# A minibinder against a VapC family toxin

A phenylalanine stands out on one face of this type II toxin-antitoxin system VapC family toxin from Hymenobacter, amid a hydrophobic patch bordered by charged side chains. A 70-residue minibinder was designed to cover that patch. All structures and binding outcomes described here were computed, not measured.

Target sequence: MRALLDTNIIIEFWKKNPLMLRHLQVFVPNGFIISAATEAELIVGALNRADLQKIRQDLQLLEVLPLTPAISQLTSDLLVKYTLSHCLSFTDALIAATALHHRLPLFTLNRKDFHYIAGL

Starting binder: QEPYFSLLELLVQLVKEAKQMVGDSEEEKEERKKRMKELIKEAVGEENKELEKVFLEIFENLIKEFEENQ

The two are predicted to dock like this:
């Protein structure tokens, strides 16, 4: 099974949560998939040089879906539609646009932040 | 760095090993399972029995999945 994993899923996996690992096992055969927005958030979250190096090692083992012109346009469209009505953030719009563009389900701890987006 | 401690590296290795088991003899399969059980224990630590159990379950499920879909 393939799904786009949001940032908090990766963070919980890194905390060695056995329950999170059980939820993720269906994705293990195909590997974990993240957006470029999640990649950036993980990098920005580095505590020091050593932590950044460990994060970069793991990023090499993840499938990172890049930003493209189509994803950029879809991000803008989502923000026009939802930023005033639902407080859709830039980062969440990038994640949602990536999932929509690739026709991937989004696996997230924050379903309330995404459930209103059509097609997601 | 910490060349082995990544849990993600462990998952990647489990997938690789399970794929390689397709077509192995029963003797080869049992030797590989024994080796991977030891690697899981080393990677998660002896004190983390619940996490070890989950990794073992994942490995067994990967073996079944790849044999059934190959």
């Amino acid at each position: 099974m393939r799904a786009l994993l949001d940032t908090n899923i990766i963070i919980e996996f890194w905390k060695k949560n056995p329950l999170m690992l059980r939820h993720l096992q269906v994705f293990v055969p195909n590997g974990f998939i993240i957006s470029a927005a999640t990649e950036a958030e993980l990098i920005v979250g580095a505590l020091n040089r050593a932590d950044l190096q460990k994060i970069r090692q793991d990023l090499q083992l993840l499938e990172v879906l890049p930003l493209t012109p189509a994803i950029s346009q879809l991000t803008s469209d989502l923000l026009v539609k939802y930023t005033l009505s639902h407080c859709l953030s830039f980062t969440d719009a990038l994640i949602a646009a990536t999932a929509l563009h690739h026709r991937l389900p989004l696996f997230t701890l924050n379903r309330k932040d995404f459930h209103y987006i059509a097609g997601l | 760095q910490e060349p082995y401690f990544s849990l993600l590296e462990l998952l990647v290795q489990l997938v690789k090993e399970a794929k390689q088991m397709v077509g192995d003899s029963e003797e080869e399969k049992e030797e590989r399972k024994k080796r991977m059980k030891e690697l899981i224990k080393e990677a998660v630590g002896e004190e983390n029995k619940e996490l070890e159990k989950v990794f073992l379950e994942i490995f067994e499920n990967l073996i079944k999945e790849f044999e059934e879909n190959q």

Binder helix 1 lay against target F13, F32 and L61, while helix 3 ran along target P18, L21, R22, Q25 and P29. Each trial made replacements in the working design, the best binder so far, and was compared with it.

## The two contacting helices

In trial 1, the predicted effect of L8A+E57N on binding was strongly detrimental. No reliable complex emerged. Binder L8, in helix 1, had nestled among target F13, F32, D58, L61 and L62, while E57, in helix 3, had formed a salt bridge with target R22. Alanine would leave the pocket underfilled and asparagine would remove the charge; either could have mattered.

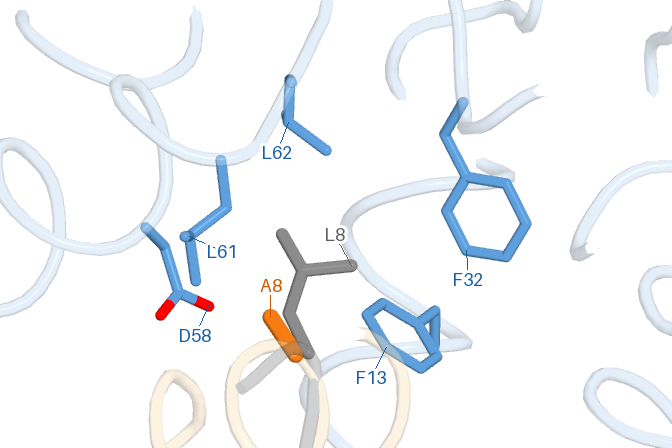
L8A beside target F13, F32, D58, L61 and L62, with the old side chain gray, the new one orange and target residues blue. In every panel, a dashed line is a polar contact in that particular model; some don't hold up in repeat predictions, and the text doesn't count them.

Upon V54P+E57L in trial 2, the complex was predicted to form far less readily. The binder found no dependable position. Its V54 had touched target L21 and R22 from helix 3, which a proline could distort, and leucine could not supply the salt bridge.

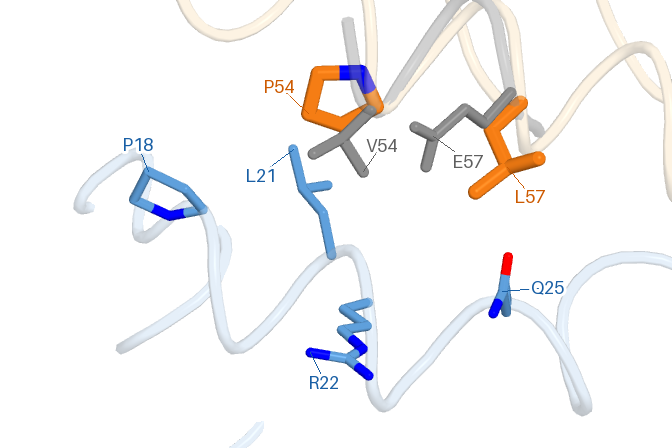
V54P+E57L with target P18, L21, R22 and Q25.

The L7R+E9D variant of trial 3 was expected to bind far less tightly. In helix 1, binder R7 still met target F13 and K16, D9 still met target L61, and binder Y4 gained contact with target K54. These contacts did not explain the loss, although arginine beside a lysine risks repulsion and aspartate favors helices less than glutamate does.

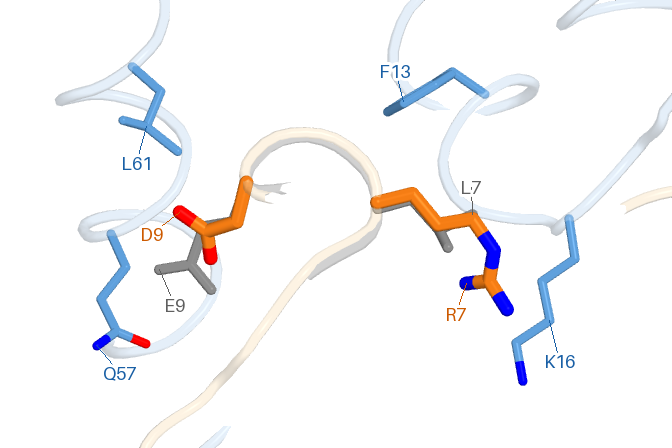
L7R+E9D with target F13, K16, Q57 and L61.

In trial 4, the binder with L8W+K53V was predicted to bind far less avidly. Its placement became uncertain. Valine removed a helix 3 positive charge near target R22, seemingly a benefit, but tryptophan may have been too bulky for the pocket beside target F13.

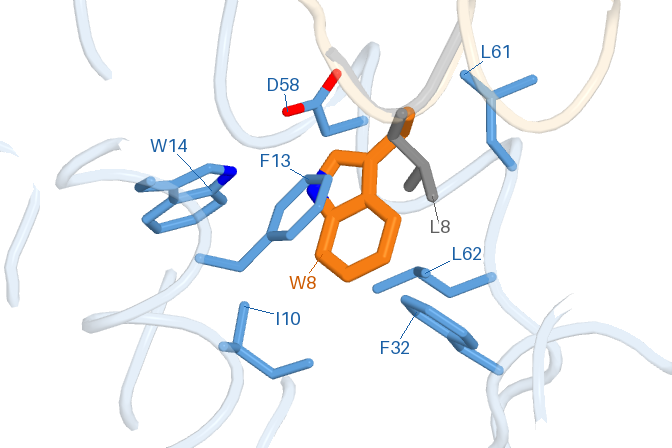
L8W with target I10, F13, W14, F32, D58, L61 and L62.

The L8M+F55Y variant of trial 5 was computed to bind more avidly, and became the working design. Binder M8 kept the leucine's partners, Y55 in helix 3 still rested against target L21, and binder L51 now reached L21 too. Flexible, unbranched methionine may have fitted the pocket better, although the tyrosine could equally have contributed.

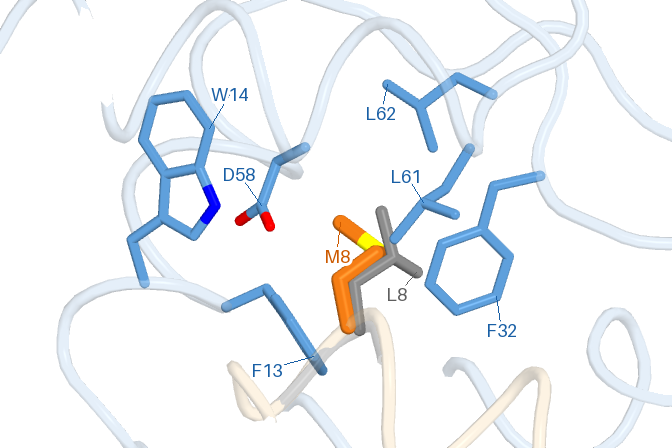
L8M with target F13, W14, F32, D58, L61 and L62.

The modelled effect of M8F+V15M in trial 6 was strongly detrimental. Binder F8 reached target I10 and W14 but left L61, while M15, farther along helix 1, added target P29 to the valine's contact with V28. Binder L11 lost target L21, and binder V12 lost L61. The larger side chains may have displaced the helix.

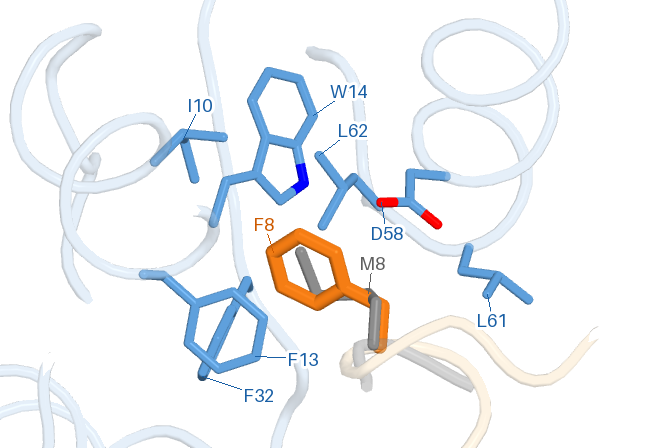
M8F with target I10, F13, W14, F32, D58, L61 and L62.

## The polar edge and flanking contacts

Upon E57A+F66Y in trial 7, the modelled complex formed far less readily. Alanine gave up the salt bridge to target R22, and binder N61 lost its hydrogen bond to target Q25. Position 66, late in helix 3, only grazed target P29 with either ring, making the lost polar contacts the likelier cause.

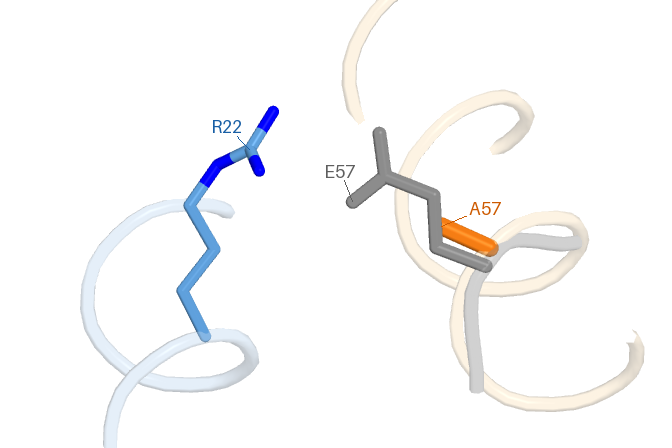
E57A with target R22.

The V15E+E57F variant of trial 8 was expected to bind far less tightly. No convincing binding arrangement remained. Glutamate put a charge where valine had met hydrophobic target V28, while phenylalanine took away the partner of target R22.

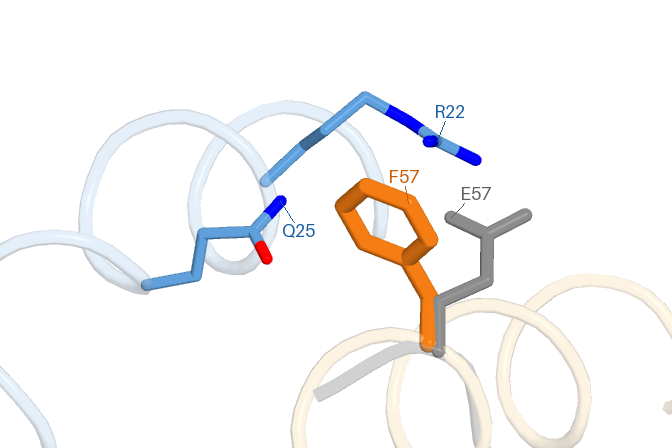
E57F, laid onto the earlier design's pose, with target R22 and Q25.

In trial 9, the binder with L7H+E65Y was predicted to bind about as avidly as the working design, which was retained. Binder H7 still lay against target F13 and K16, and Y65, in helix 3, against target P29. Binder L11 and L51 lost target L21, and binder E50 lost its salt bridge to target R22, with little apparent net cost.

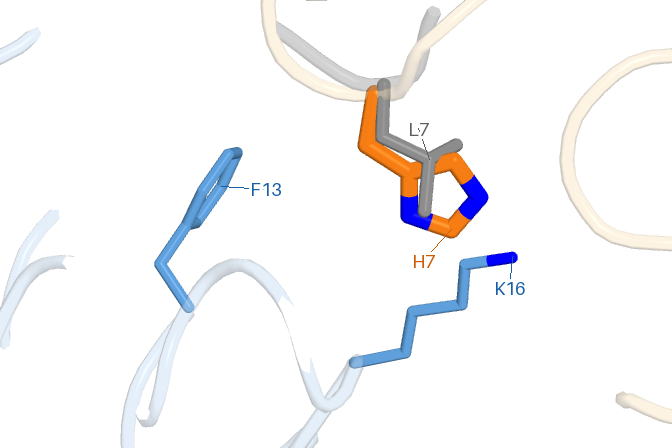
L7H with target F13 and K16.

The Q1S+V15G variant of trial 10 was likely, by computation, to bind less avidly. Position 1, in the binder's opening loop, had no lasting target contact before or after. G15 only brushed target V28, and binder V12, E50 and L51 lost contacts with target L61, R22 and P18, respectively. Glycine, lacking a side chain and unfavorable in helices, was the more plausible cause.

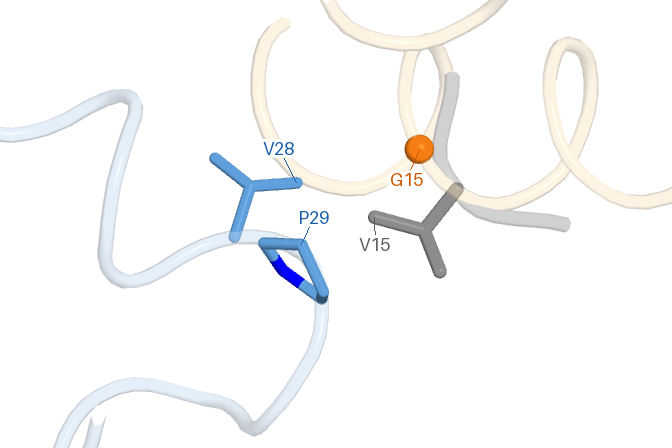
V15G with target V28 and P29.

## Hydrophobic contacts along the helices

The predicted effect of L51Q+I58F in trial 11 was strongly detrimental. The complex could not be modelled with confidence. In helix 3, binder L51 had touched target K16, P18 and L21, and I58 had touched L21 and Q25. A polar amide and a bulky ring could each have disturbed the fit around L21.

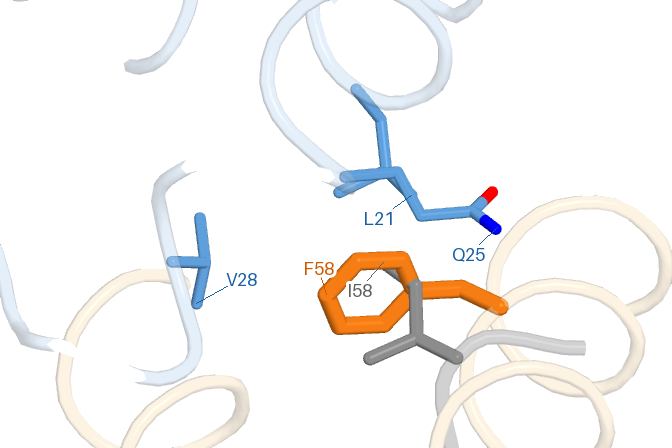
I58F with target L21, Q25 and V28.

Upon L7V+F66Y in trial 12, the complex was predicted to form far less readily. The binder had no well-defined placement. Shorter, β-branched valine may have failed to reach target F13 and K16 as leucine had, whereas the tyrosine altered only a marginal contact with target P29.

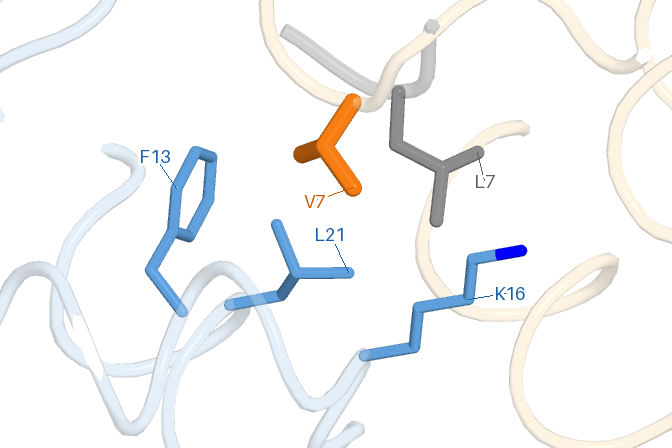
L7V with target F13, K16 and L21.

The E9Q+L62F variant of trial 13 was expected to bind less tightly. Binder Q9 kept target L61, and F62, in helix 3, kept target V28 and P29. However, binder E50, L51 and E65 lost their links to target R22, L21 and P29, respectively, suggesting that the larger ring may have shifted the helix.

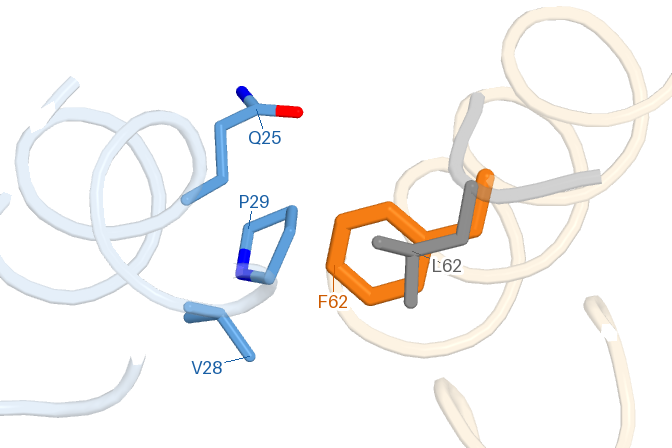
L62F with target Q25, V28 and P29.

In trial 14, the binder with V15I+L51K was predicted to bind far less avidly. No trustworthy complex was obtained. Isoleucine added bulk against target V28, while lysine brought a positive charge to a largely hydrophobic contact beside target K16.

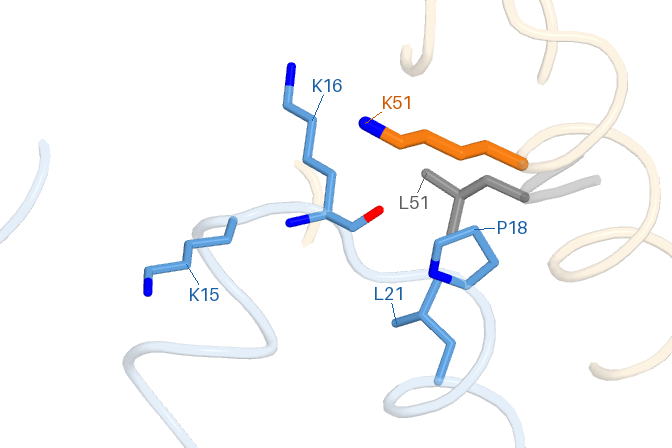
L51K with target K15, K16, P18 and L21.

## The binder's opening loop and helix 3

The Q1S+E2P variant of trial 15 was computed to bind more avidly, and became the working design. Neither loop position held a steady contact with the target, before or after, so contacts did not explain the gain. Proline might have stiffened the start of the chain.

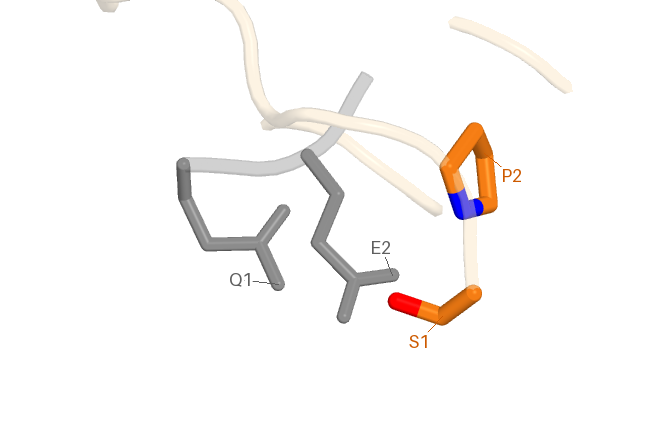
Q1S+E2P, with the old binder laid onto the new pose and no target residue close enough to be drawn.

The modelled effect of L51E+L62F in trial 16 was strongly detrimental. The binder's position became unreliable. L62F had appeared in trial 13 with a smaller loss, so suspicion fell on glutamate beside target P18 and L21. Neutral polar, positive and negative side chains at binder position 51 had now all accompanied an uncertain complex.

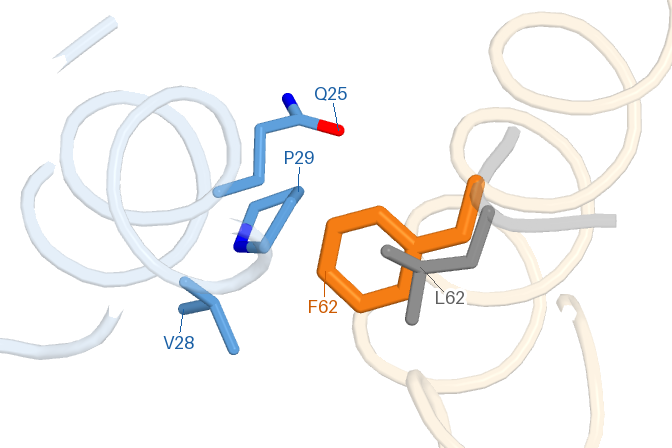
L62F with target Q25, V28 and P29.

Upon P3A+E65Y in trial 17, the modelled complex formed about as readily, and the working design stood. Loop position 3 made no stable target contact either way, and Y65 touched target P29 as glutamate had. As in trial 9, this edge appeared to tolerate a ring.

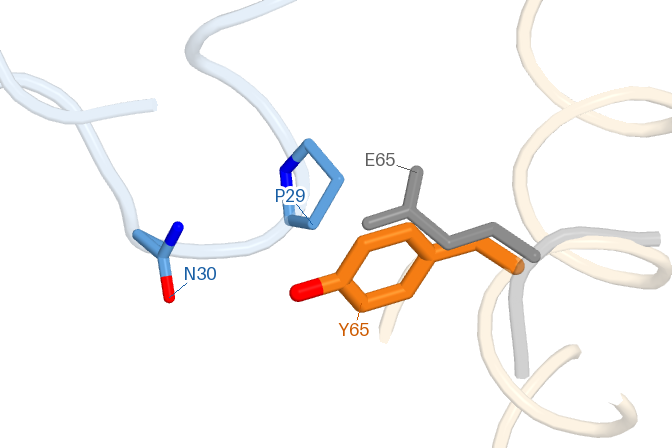
E65Y with target P29 and N30.

The E57Y+E65F variant of trial 18 was expected to bind less tightly. Binder Y57 leaned against target Q25 instead of pairing with R22, while F65 kept target P29. Since a similar ring had been tolerated at position 65, the missing salt bridge was the likelier cause.

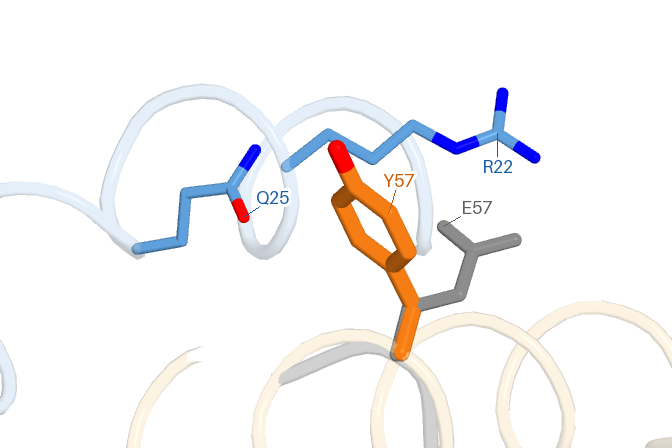
E57Y with target R22 and Q25.

In trial 19, the binder with P3A+F66Y was predicted to bind about as avidly, leaving the working design unchanged. Binder A3 stayed clear of the target, and Y66 touched target P29 more lightly than phenylalanine had. This tolerance pointed to E57A and L7V as the main liabilities in trials 7 and 12.

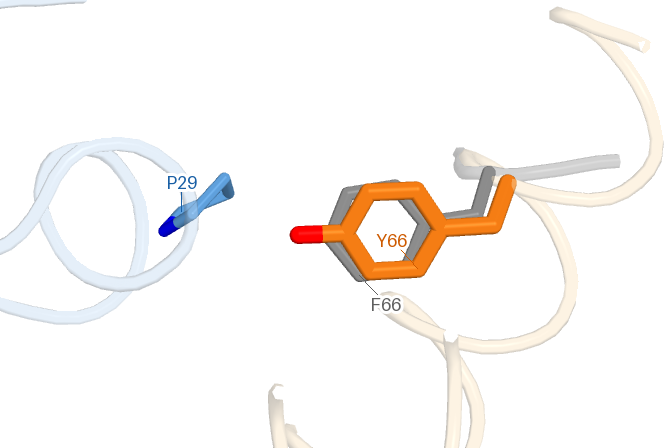
F66Y with target P29.

## What the target wants from a binder

The best design came from trial 15 and carried Q1S+E2P+L8M+F55Y. It was predicted to bind better than the starting binder, with a confidently modelled interface.

Final binder: SPPYFSLMELLVQLVKEAKQMVGDSEEEKEERKKRMKELIKEAVGEENKELEKVYLEIFENLIKEFEENQ

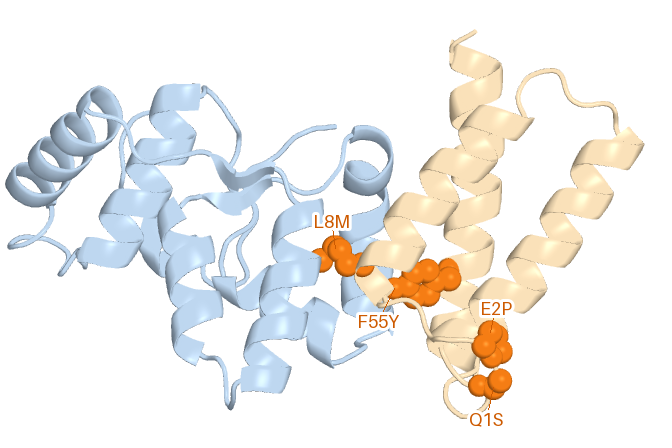
The final complex, with the target pale blue, the binder pale orange and side chains that differ from the start as orange spheres.

Because replacements came in pairs, preferences at single positions remained inferences. The predictions favored a medium-sized, flexible hydrophobic side chain at binder position 8, beside target F13 and F32, with methionine in the best design and alanine or aromatic rings only in poorer ones. Around it, they favored leucine or histidine at 7 and valine at 15; the neighboring L11 was never varied.

On helix 3, the predictions favored L51, V54, Y55 and I58 over target L21, and L62 against target V28 and P29. Glutamate at 57, paired with target R22, stood out, since every variant lacking it fared worse. Binder positions 3, 65 and 66 tolerated some change, and the S1 and P2 pair was favored for reasons the contacts left open. The modelled results argued against polar or charged side chains at 51, extra bulk at 15, 58 or 62, arginine or valine at 7, and proline or glycine within the contacting helices.